# Nanobody variants against small ribosomal subunit protein uS19c

The target was small ribosomal subunit protein uS19c.

Target sequence: MTRSLKKNPFVANHLLRKIEKLNKKAEKEIIVTWSRASTIIPTMIGHTIAIHNGREHLPIYITDRMVGHKLGEFAPTLNFRGHAKNDNKSRR

Starting nanobody, numbered sequentially along the chain: QVQLVESGGGLVQPGGSLRLSCAASGFTFSSDVQITMGWFRQAPGQGLEAVAAIVIIVGITYYADSVKGRFTISRDNSKNTLYLQMNSLRAEDTAVYYCAALVIILTGPIRPEKYWGQGTLVTVSS

The predicted pose of the binder on its target:
Amino acid sequence: MTRSLKKNPFVANHLLRKIEKLNKKAEKEIIVTWSRASTIIPTMIGHTIAIHNGREHLPIYITDRMVGHKLGEFAPTLNFRGHAKNDNKSRR
Amino acid sequence: QVQLVESGGGLVQPGGSLRLSCAASGFTFSSDVQITMGWFRQAPGQGLEAVAAIVIIVGITYYADSVKGRFTISRDNSKNTLYLQMNSLRAEDTAVYYCAALVIILTGPIRPEKYWGQGTLVTVSS
Repeated sequence: MTRSLKKNPFVANHLLRKIEKLNKKAEKEIIVTWSRASTIIPTMIGHTIAIHNGREHLPIYITDRMVGHKLGEFAPTLNFRGHAKNDNKSRR
Repeated sequence: QVQLVESGGGLVQPGGSLRLSCAASGFTFSSDVQITMGWFRQAPGQGLEAVAAIVIIVGITYYADSVKGRFTISRDNSKNTLYLQMNSLRAEDTAVYYCAALVIILTGPIRPEKYWGQGTLVTVSS
């Protein structure tokens, strides 16, 4: 008899531990993570997670509609205003 | 659509205070929409730096380490206005300050949208 292995959603261990600790204490402090690849799971609902976007952390409130999505989907890379470099002006 | 208009910038001496305002319009609040607002700054010749953010529905705030204890982000829902109270200002706080909003529509494909104000200049100089 052959059993297939299901792919489990990835959740970083530090994130799981932080969520578990906060849920036991019924506290809602902001959670900071670099793990854009972590999948949002139901125990995260109601927490605010600051997700790294390549430069800074962006805080996002987790709702039930977000379960199953990756954290990184909610922290897009910054669209900063481009600077036109004017190399013809040496005085700057 | 979403419009963000900053005001309150100006010249201030080191150790002084300023309050920035960001008048926001065009938001629709529902269970299908999430909004995080914040302040970013850009010093001359530098990239953007996130300063502070607030998750609108729950009021939870986040600050850059460089401004913790000196800056306070807040909002007035009756005026649709975001504030940044800046105390104990330093020369390194000199920058153009931008209000920003991250709007996430949760129906259908997840598509975060960012909106930016035009900026307000803060100069900290003696």

All structures and effects on binding were computed rather than measured, with an interface score deciding each outcome.

## 1. L106I

The L106I mutant was predicted to bind more weakly than the starting design, which remained the current lead. Leu106 in CDR3 had packed against target Met66, whereas the mutant could not be placed reliably. Isoleucine is similarly hydrophobic but branches closer to the backbone, so shape may have mattered.

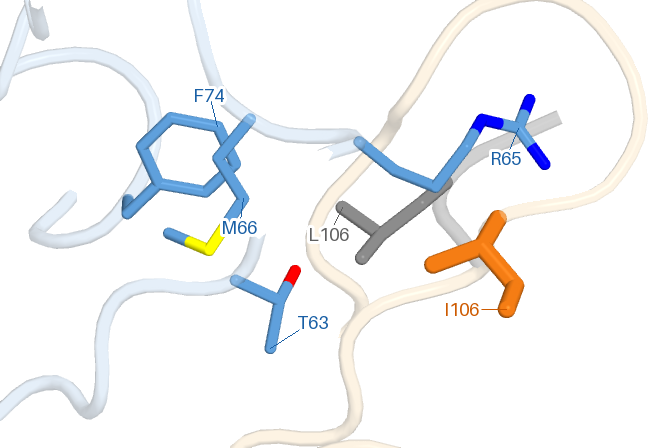
L106I near target Arg65 and Met66, with the old side chain gray, the new one orange and target residues blue. Each close-up shows one of several predicted models, with close polar atoms joined by dashes; a bond that most other predictions lack is treated as absent in the text.

## 2. Q34I and T36Q

Combining Q34I and T36Q in CDR1 was inferior by the score. Binder Gln34 and Thr36 had hydrogen-bonded to the target backbone at Tyr61 and Pro59, respectively. No dependable complex emerged, but an isoleucine side chain cannot form the first bond, and glutamine may have been too long for the second.

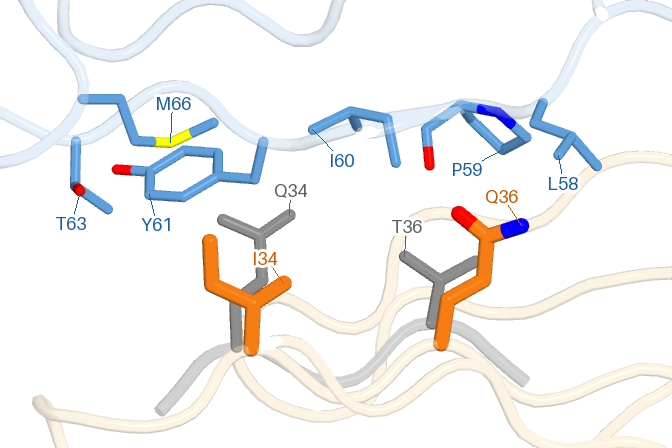
Q34I and T36Q beside target Pro59, Ile60 and Tyr61.

## 3. D32W and I57V

With D32W and I57V, the nanobody was predicted to bind more tightly and became the current lead. In CDR1, Trp32 packed against target Arg65, replacing the salt bridge made by Asp32. In CDR2, the smaller Val57 preserved contact with target Tyr61. An aromatic ring can pair favorably with arginine, although neither substitution could be credited alone.

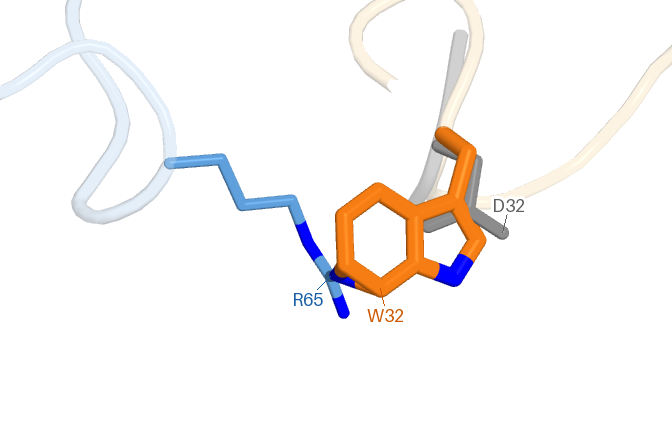
D32W beside target Arg65.

## 4. T36M and I104L

The mutant carrying T36M and I104L was far inferior to the current lead by the score, and its binding position was uncertain. Methionine removed the hydroxyl through which binder Thr36 had bonded to the backbone of target Pro59. Leucine reshaped CDR3 position 104, which had rested against target Phe74. Either change could have been responsible.

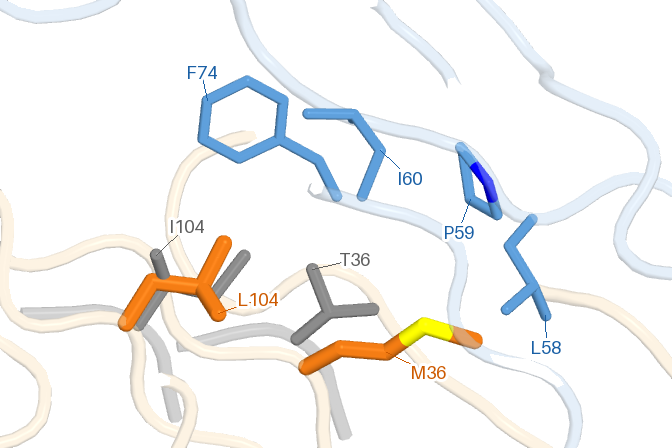
T36M and I104L near target Pro59 and Phe74.

## 5. Q34V and I60R

Together, Q34V and I60R gave much weaker predicted binding, with no trustworthy arrangement of the chains. Valine could not reproduce the hydrogen bond from binder Gln34 to the backbone of target Tyr61. In CDR2, Ile60 had packed against target Thr48, where a long, positively charged arginine may have fitted poorly.

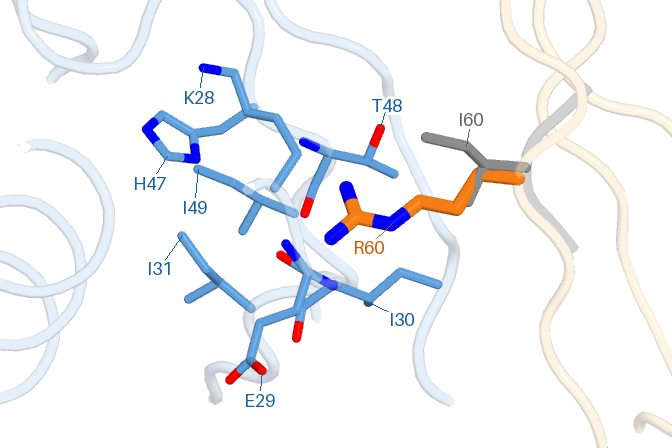
I60R laid onto the earlier design's pose, near target Lys28, Ile30 and Thr48.

## 6. S31G and V58Y

The S31G and V58Y mutant was predicted to bind far more weakly. Binder Ser31 had only grazed target Arg65, while Val58 had lain against target Tyr61. Glycine might have loosened CDR1, or tyrosine crowded CDR2, but the modelled complex was too uncertain to tell.

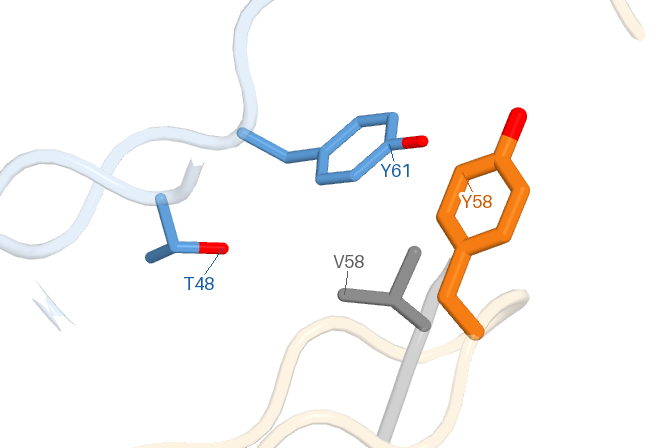
V58Y near target Thr48 and Tyr61.

## 7. V55L and I104E

Pairing V55L with I104E proved far inferior by the score. Binder Val55 and Ile104 had made hydrophobic contacts with target Pro59 and Phe74, respectively, and the mutant found no convincing placement. Burying a carboxylate beside phenylalanine would probably be costly, though the larger leucine could also have contributed.

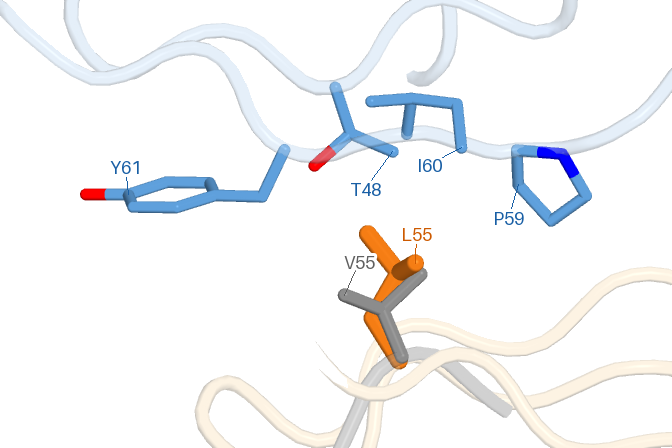
V55L laid onto the earlier design's pose, near target Thr48, Pro59 and Tyr61.

## 8. L102Y and L106R

The CDR3 substitutions L102Y and L106R greatly weakened predicted binding. Binder Leu102 had contacted target Pro76, and Leu106 had touched target Arg65 and Met66. The new contacts could not be established. Tyrosine may have been too bulky, and the introduced arginine may have been repelled by target Arg65.

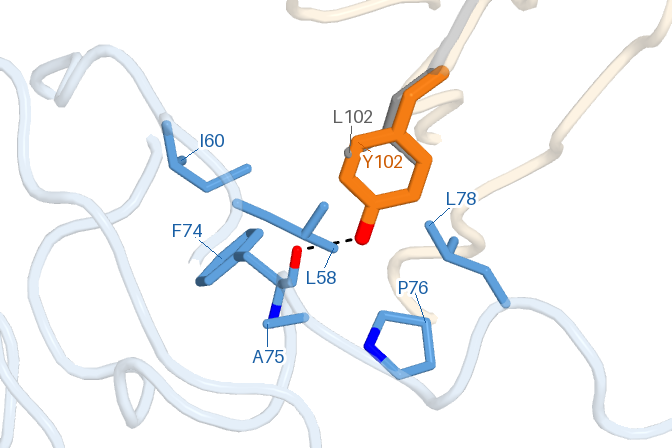
L102Y near target Phe74, Pro76 and Leu78.

## 9. Q34F and Y62F

By the score, the Q34F and Y62F mutant was far inferior, and it lacked a well-defined binding mode. In CDR2, Tyr62 had nestled among target Ile30, Val32, Ala50, His57 and Pro59. Phenylalanine kept that ring but lacked its hydroxyl, while Q34F removed the amide bonded to the backbone of target Tyr61. Either polar group may have mattered.

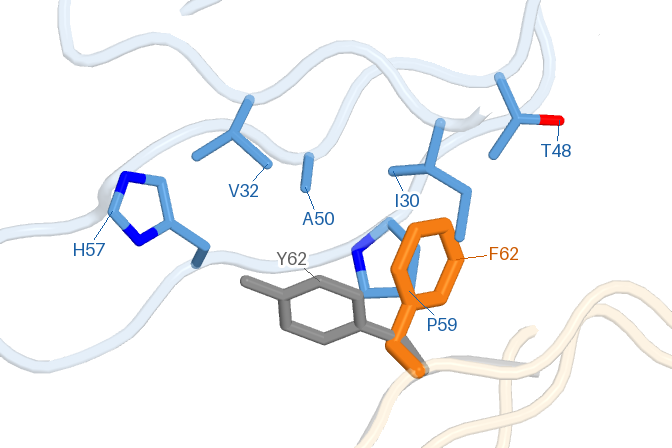
Y62F laid onto the earlier design's pose, near target Ile30, His57 and Pro59.

## 10. W32E and V58W

The W32E and V58W mutant was predicted to bind more weakly. Binder Glu32 replaced tryptophan packing with a salt bridge to target Arg65, and Trp58, like valine, contacted target Tyr61. That tyrosine lost contact with binder Val57 and met binder Ile60 instead, suggesting that the large indole had disturbed CDR2 packing, although its effect was not isolated.

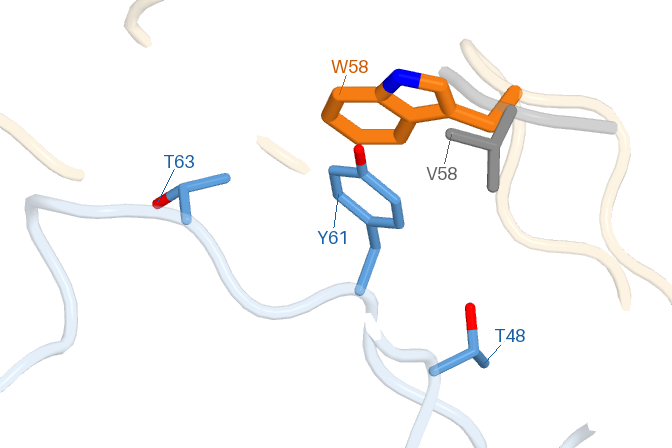
V58W near target Thr48, Tyr61 and Thr63.

## 11. Y62F and L102M

Introducing Y62F with L102M was inferior by the score and left the complex poorly defined. Binder position 62 again lost its hydroxyl, while a flexible methionine replaced the leucine against target Pro76. Both mutants containing Y62F had lost ground, which hinted at a role for the hydroxyl without establishing one.

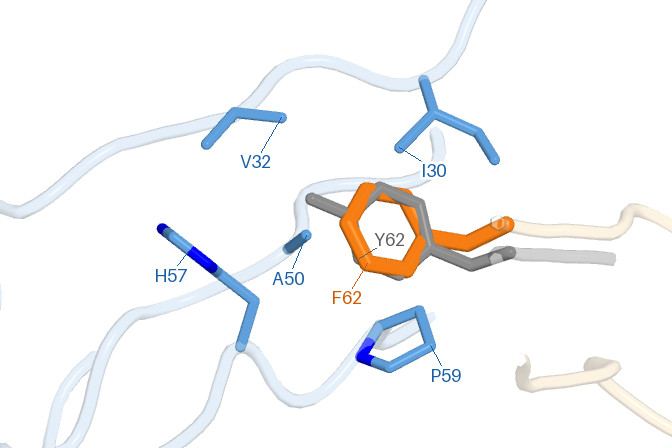
Y62F among target Ile30, Val32, Ala50, His57 and Pro59.

## 12. V55A and I110N

Predicted binding was far weaker with V55A and I110N, and no reliable structure resulted. Alanine shortened the binder side chain facing target Pro59. In CDR3, Ile110 had spanned target His69, Glu73 and Phe74, a surface that polar asparagine might cover less well.

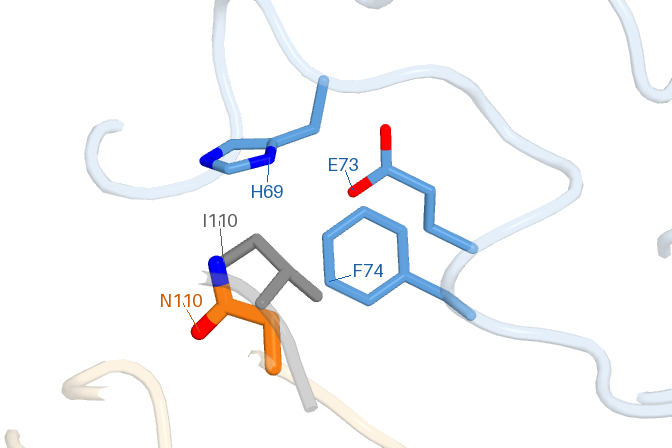
I110N near target His69, Glu73 and Phe74.

## 13. K114M

The K114M mutant was predicted to bind far more tightly and became the current lead. In CDR3, Lys114 had contacted target Pro76 and Leu78 and hydrogen-bonded to the backbone of Thr77. Methionine kept only the Leu78 contact, and framework Phe40 lost its contact with target Glu56. The contacts alone therefore did not explain the gain. Plausibly, an uncharged side chain was easier to bury against this hydrophobic stretch.

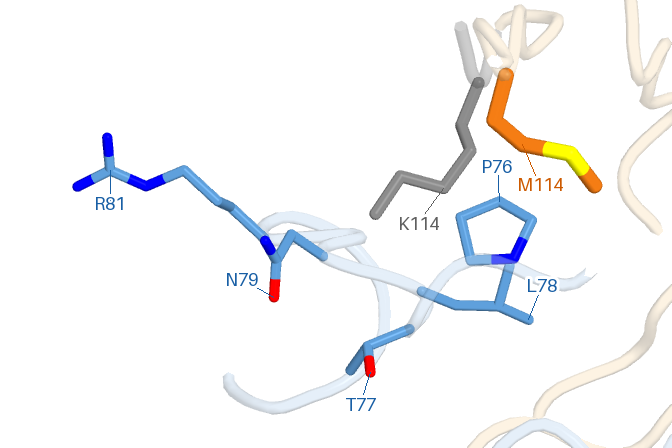
K114M beside target Pro76, Thr77 and Leu78.

## 14. W32D and V55A

The W32D and V55A mutant was comparable by the score, and the current lead was retained. Binder Asp32 exchanged packing against target Arg65 for a salt bridge. Ala55 only brushed target Thr48, Pro59 and Tyr61, whereas valine had packed against the latter two, and binder Val57 lost contact with Tyr61. This tolerance of alanine pointed toward I110N as the main liability in mutant 12, although the backgrounds differed.

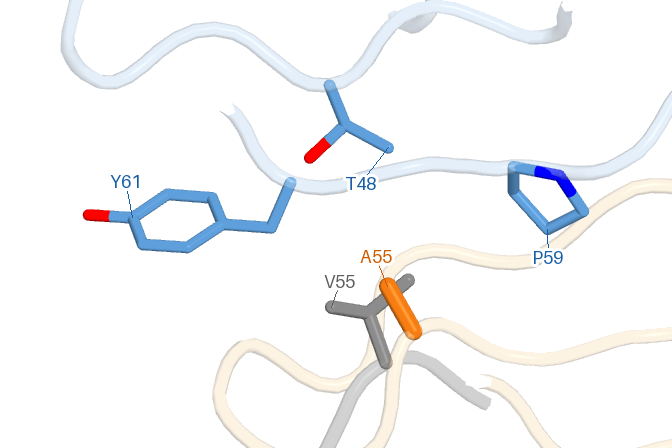
V55A near target Thr48, Pro59 and Tyr61.

## 15. W32E and I60D

The combination of W32E and I60D was superior by the score, and both entered the current lead. Binder Glu32 formed a salt bridge with target Arg65 in place of tryptophan packing. Binder Asp60 maintained isoleucine's contact with target Thr48 and added a hydrogen bond. Acidic groups apparently suited these basic and hydroxyl-bearing partners, but their contributions could not be separated.

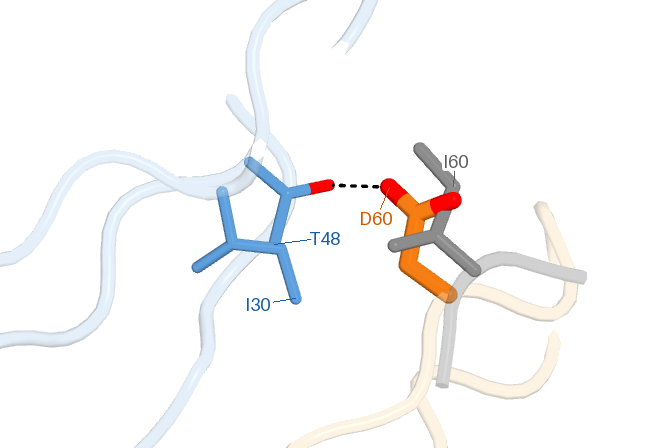
I60D beside target Ile30 and Thr48.

## 16. V57A and Y62S

With V57A and Y62S, the nanobody was predicted to bind more weakly. Binder Ala57 no longer held target Tyr61, and Ser62 merely skimmed target Ile30 and Pro59, giving up tyrosine's contacts with Val32, Ala50 and His57. Reduced CDR2 packing was the likely cause.

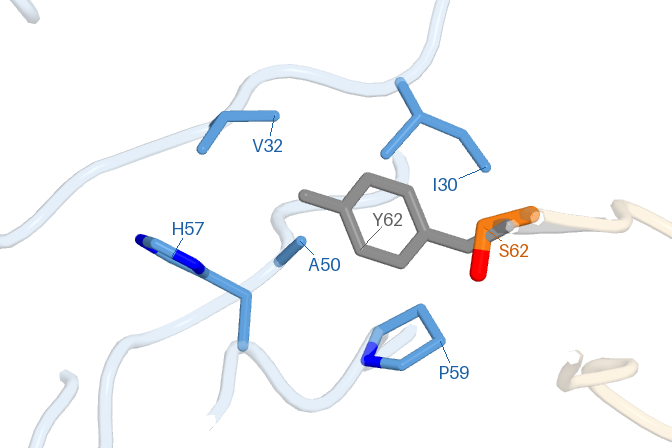
Y62S among target Ile30, Val32, Ala50, His57 and Pro59.

## 17. T36D and L102P

The T36D and L102P mutant was far inferior by the score and could not be positioned with confidence. Aspartate introduced a charge where binder Thr36 had bonded to the backbone of target Pro59. Proline replaced the leucine against target Pro76 and, lacking a backbone NH, may also have distorted CDR3.

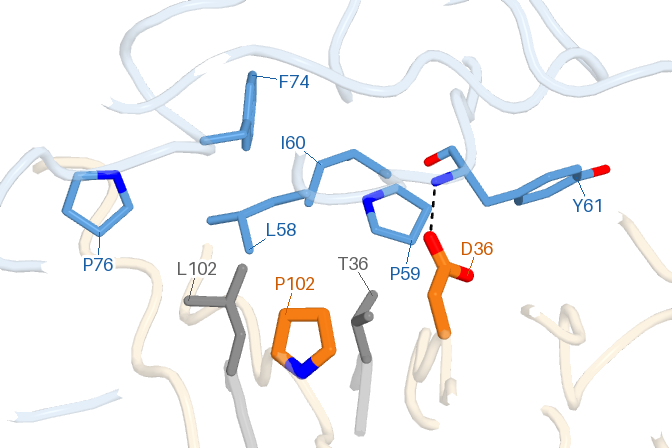
T36D and L102P near target Pro59, Phe74 and Pro76.

## 18. L106S

On its own, L106S weakened predicted binding. In the current lead, Leu106 had only lightly touched target Thr63, Arg65, Met66 and Phe74. In the mutant, target Arg65 received backbone hydrogen bonds from binder Ser106 and Gly108 and packed against Ser106 and Ile110. However, Ile110 left target Glu73, and binder Pro112 left target Pro76. CDR3 seemed to have shifted toward Arg65 at the expense of more useful packing.

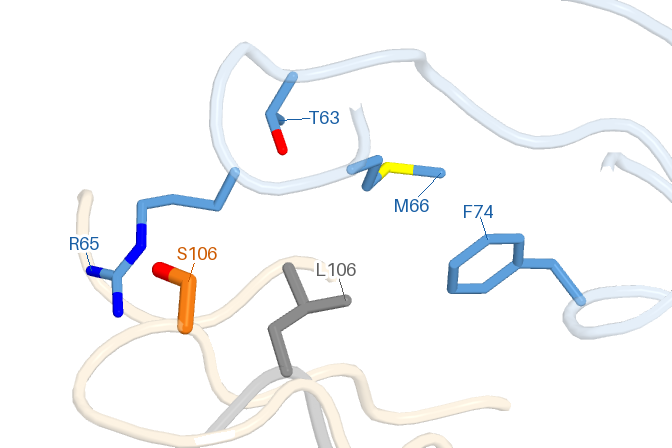
L106S near target Thr63, Arg65, Met66 and Phe74.

## 19. L102W

The L102W mutant was inferior by the score. Tryptophan packed against target Leu58, Pro59 and Ile60 instead of leucine's partner, Pro76. Binder Asp60 gained a salt bridge with target Lys28, and binder Pro112 reached target Phe74. These added contacts did not explain the decline, though accommodating the indole may have strained the interface.

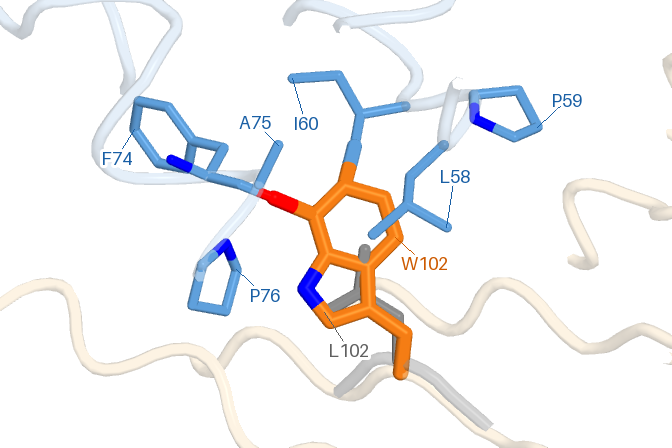
L102W with the old binder laid onto the new pose, near target Leu58, Pro59, Ile60 and Pro76.

## The final design and what the target favored

The best design overall was mutant 15, which differed from the start by D32E, I57V, I60D and K114M. It was predicted to bind far more tightly than the starting nanobody, through a confidently modelled interface.

Final sequence: QVQLVESGGGLVQPGGSLRLSCAASGFTFSSEVQITMGWFRQAPGQGLEAVAAIVIVVGDTYYADSVKGRFTISRDNSKNTLYLQMNSLRAEDTAVYYCAALVIILTGPIRPEMYWGQGTLVTVSS

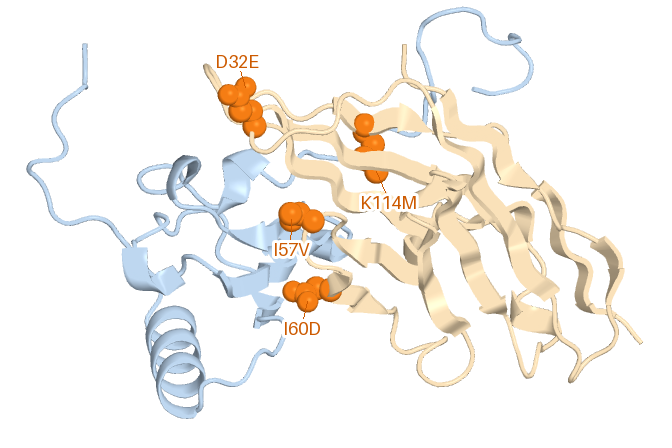
The final complex, with the target pale blue, the binder pale orange and side chains that differ from the start as orange spheres.

In CDR1, the predictions favored Gln34 and Thr36 as neutral hydrogen-bond partners for the target backbone, while position 32 accepted an acid or tryptophan opposite target Arg65. In CDR2, they favored compact hydrophobic residues at 55, 57 and 58 around target Pro59 and Tyr61, aspartate at 60 beside target Thr48, and tyrosine at 62 across the neighboring strands.

In CDR3, they favored uncharged, hydrophobic side chains: Leu102 and Pro112 against target Pro76, Ile104 and Ile110 against target Phe74, leucine at 106, and especially Met114 against target Leu78. Framework Phe40, Leu48, Tyr98 and Trp116 extended this packing over target Leu78 and Phe80.

The predictions disfavored tryptophan at 102 and isoleucine or serine at 106. Paired substitutions argued more tentatively against replacing Gln34, Thr36 or Tyr62, enlarging 55 or 58, placing arginine at 60, or making 104 or 110 polar.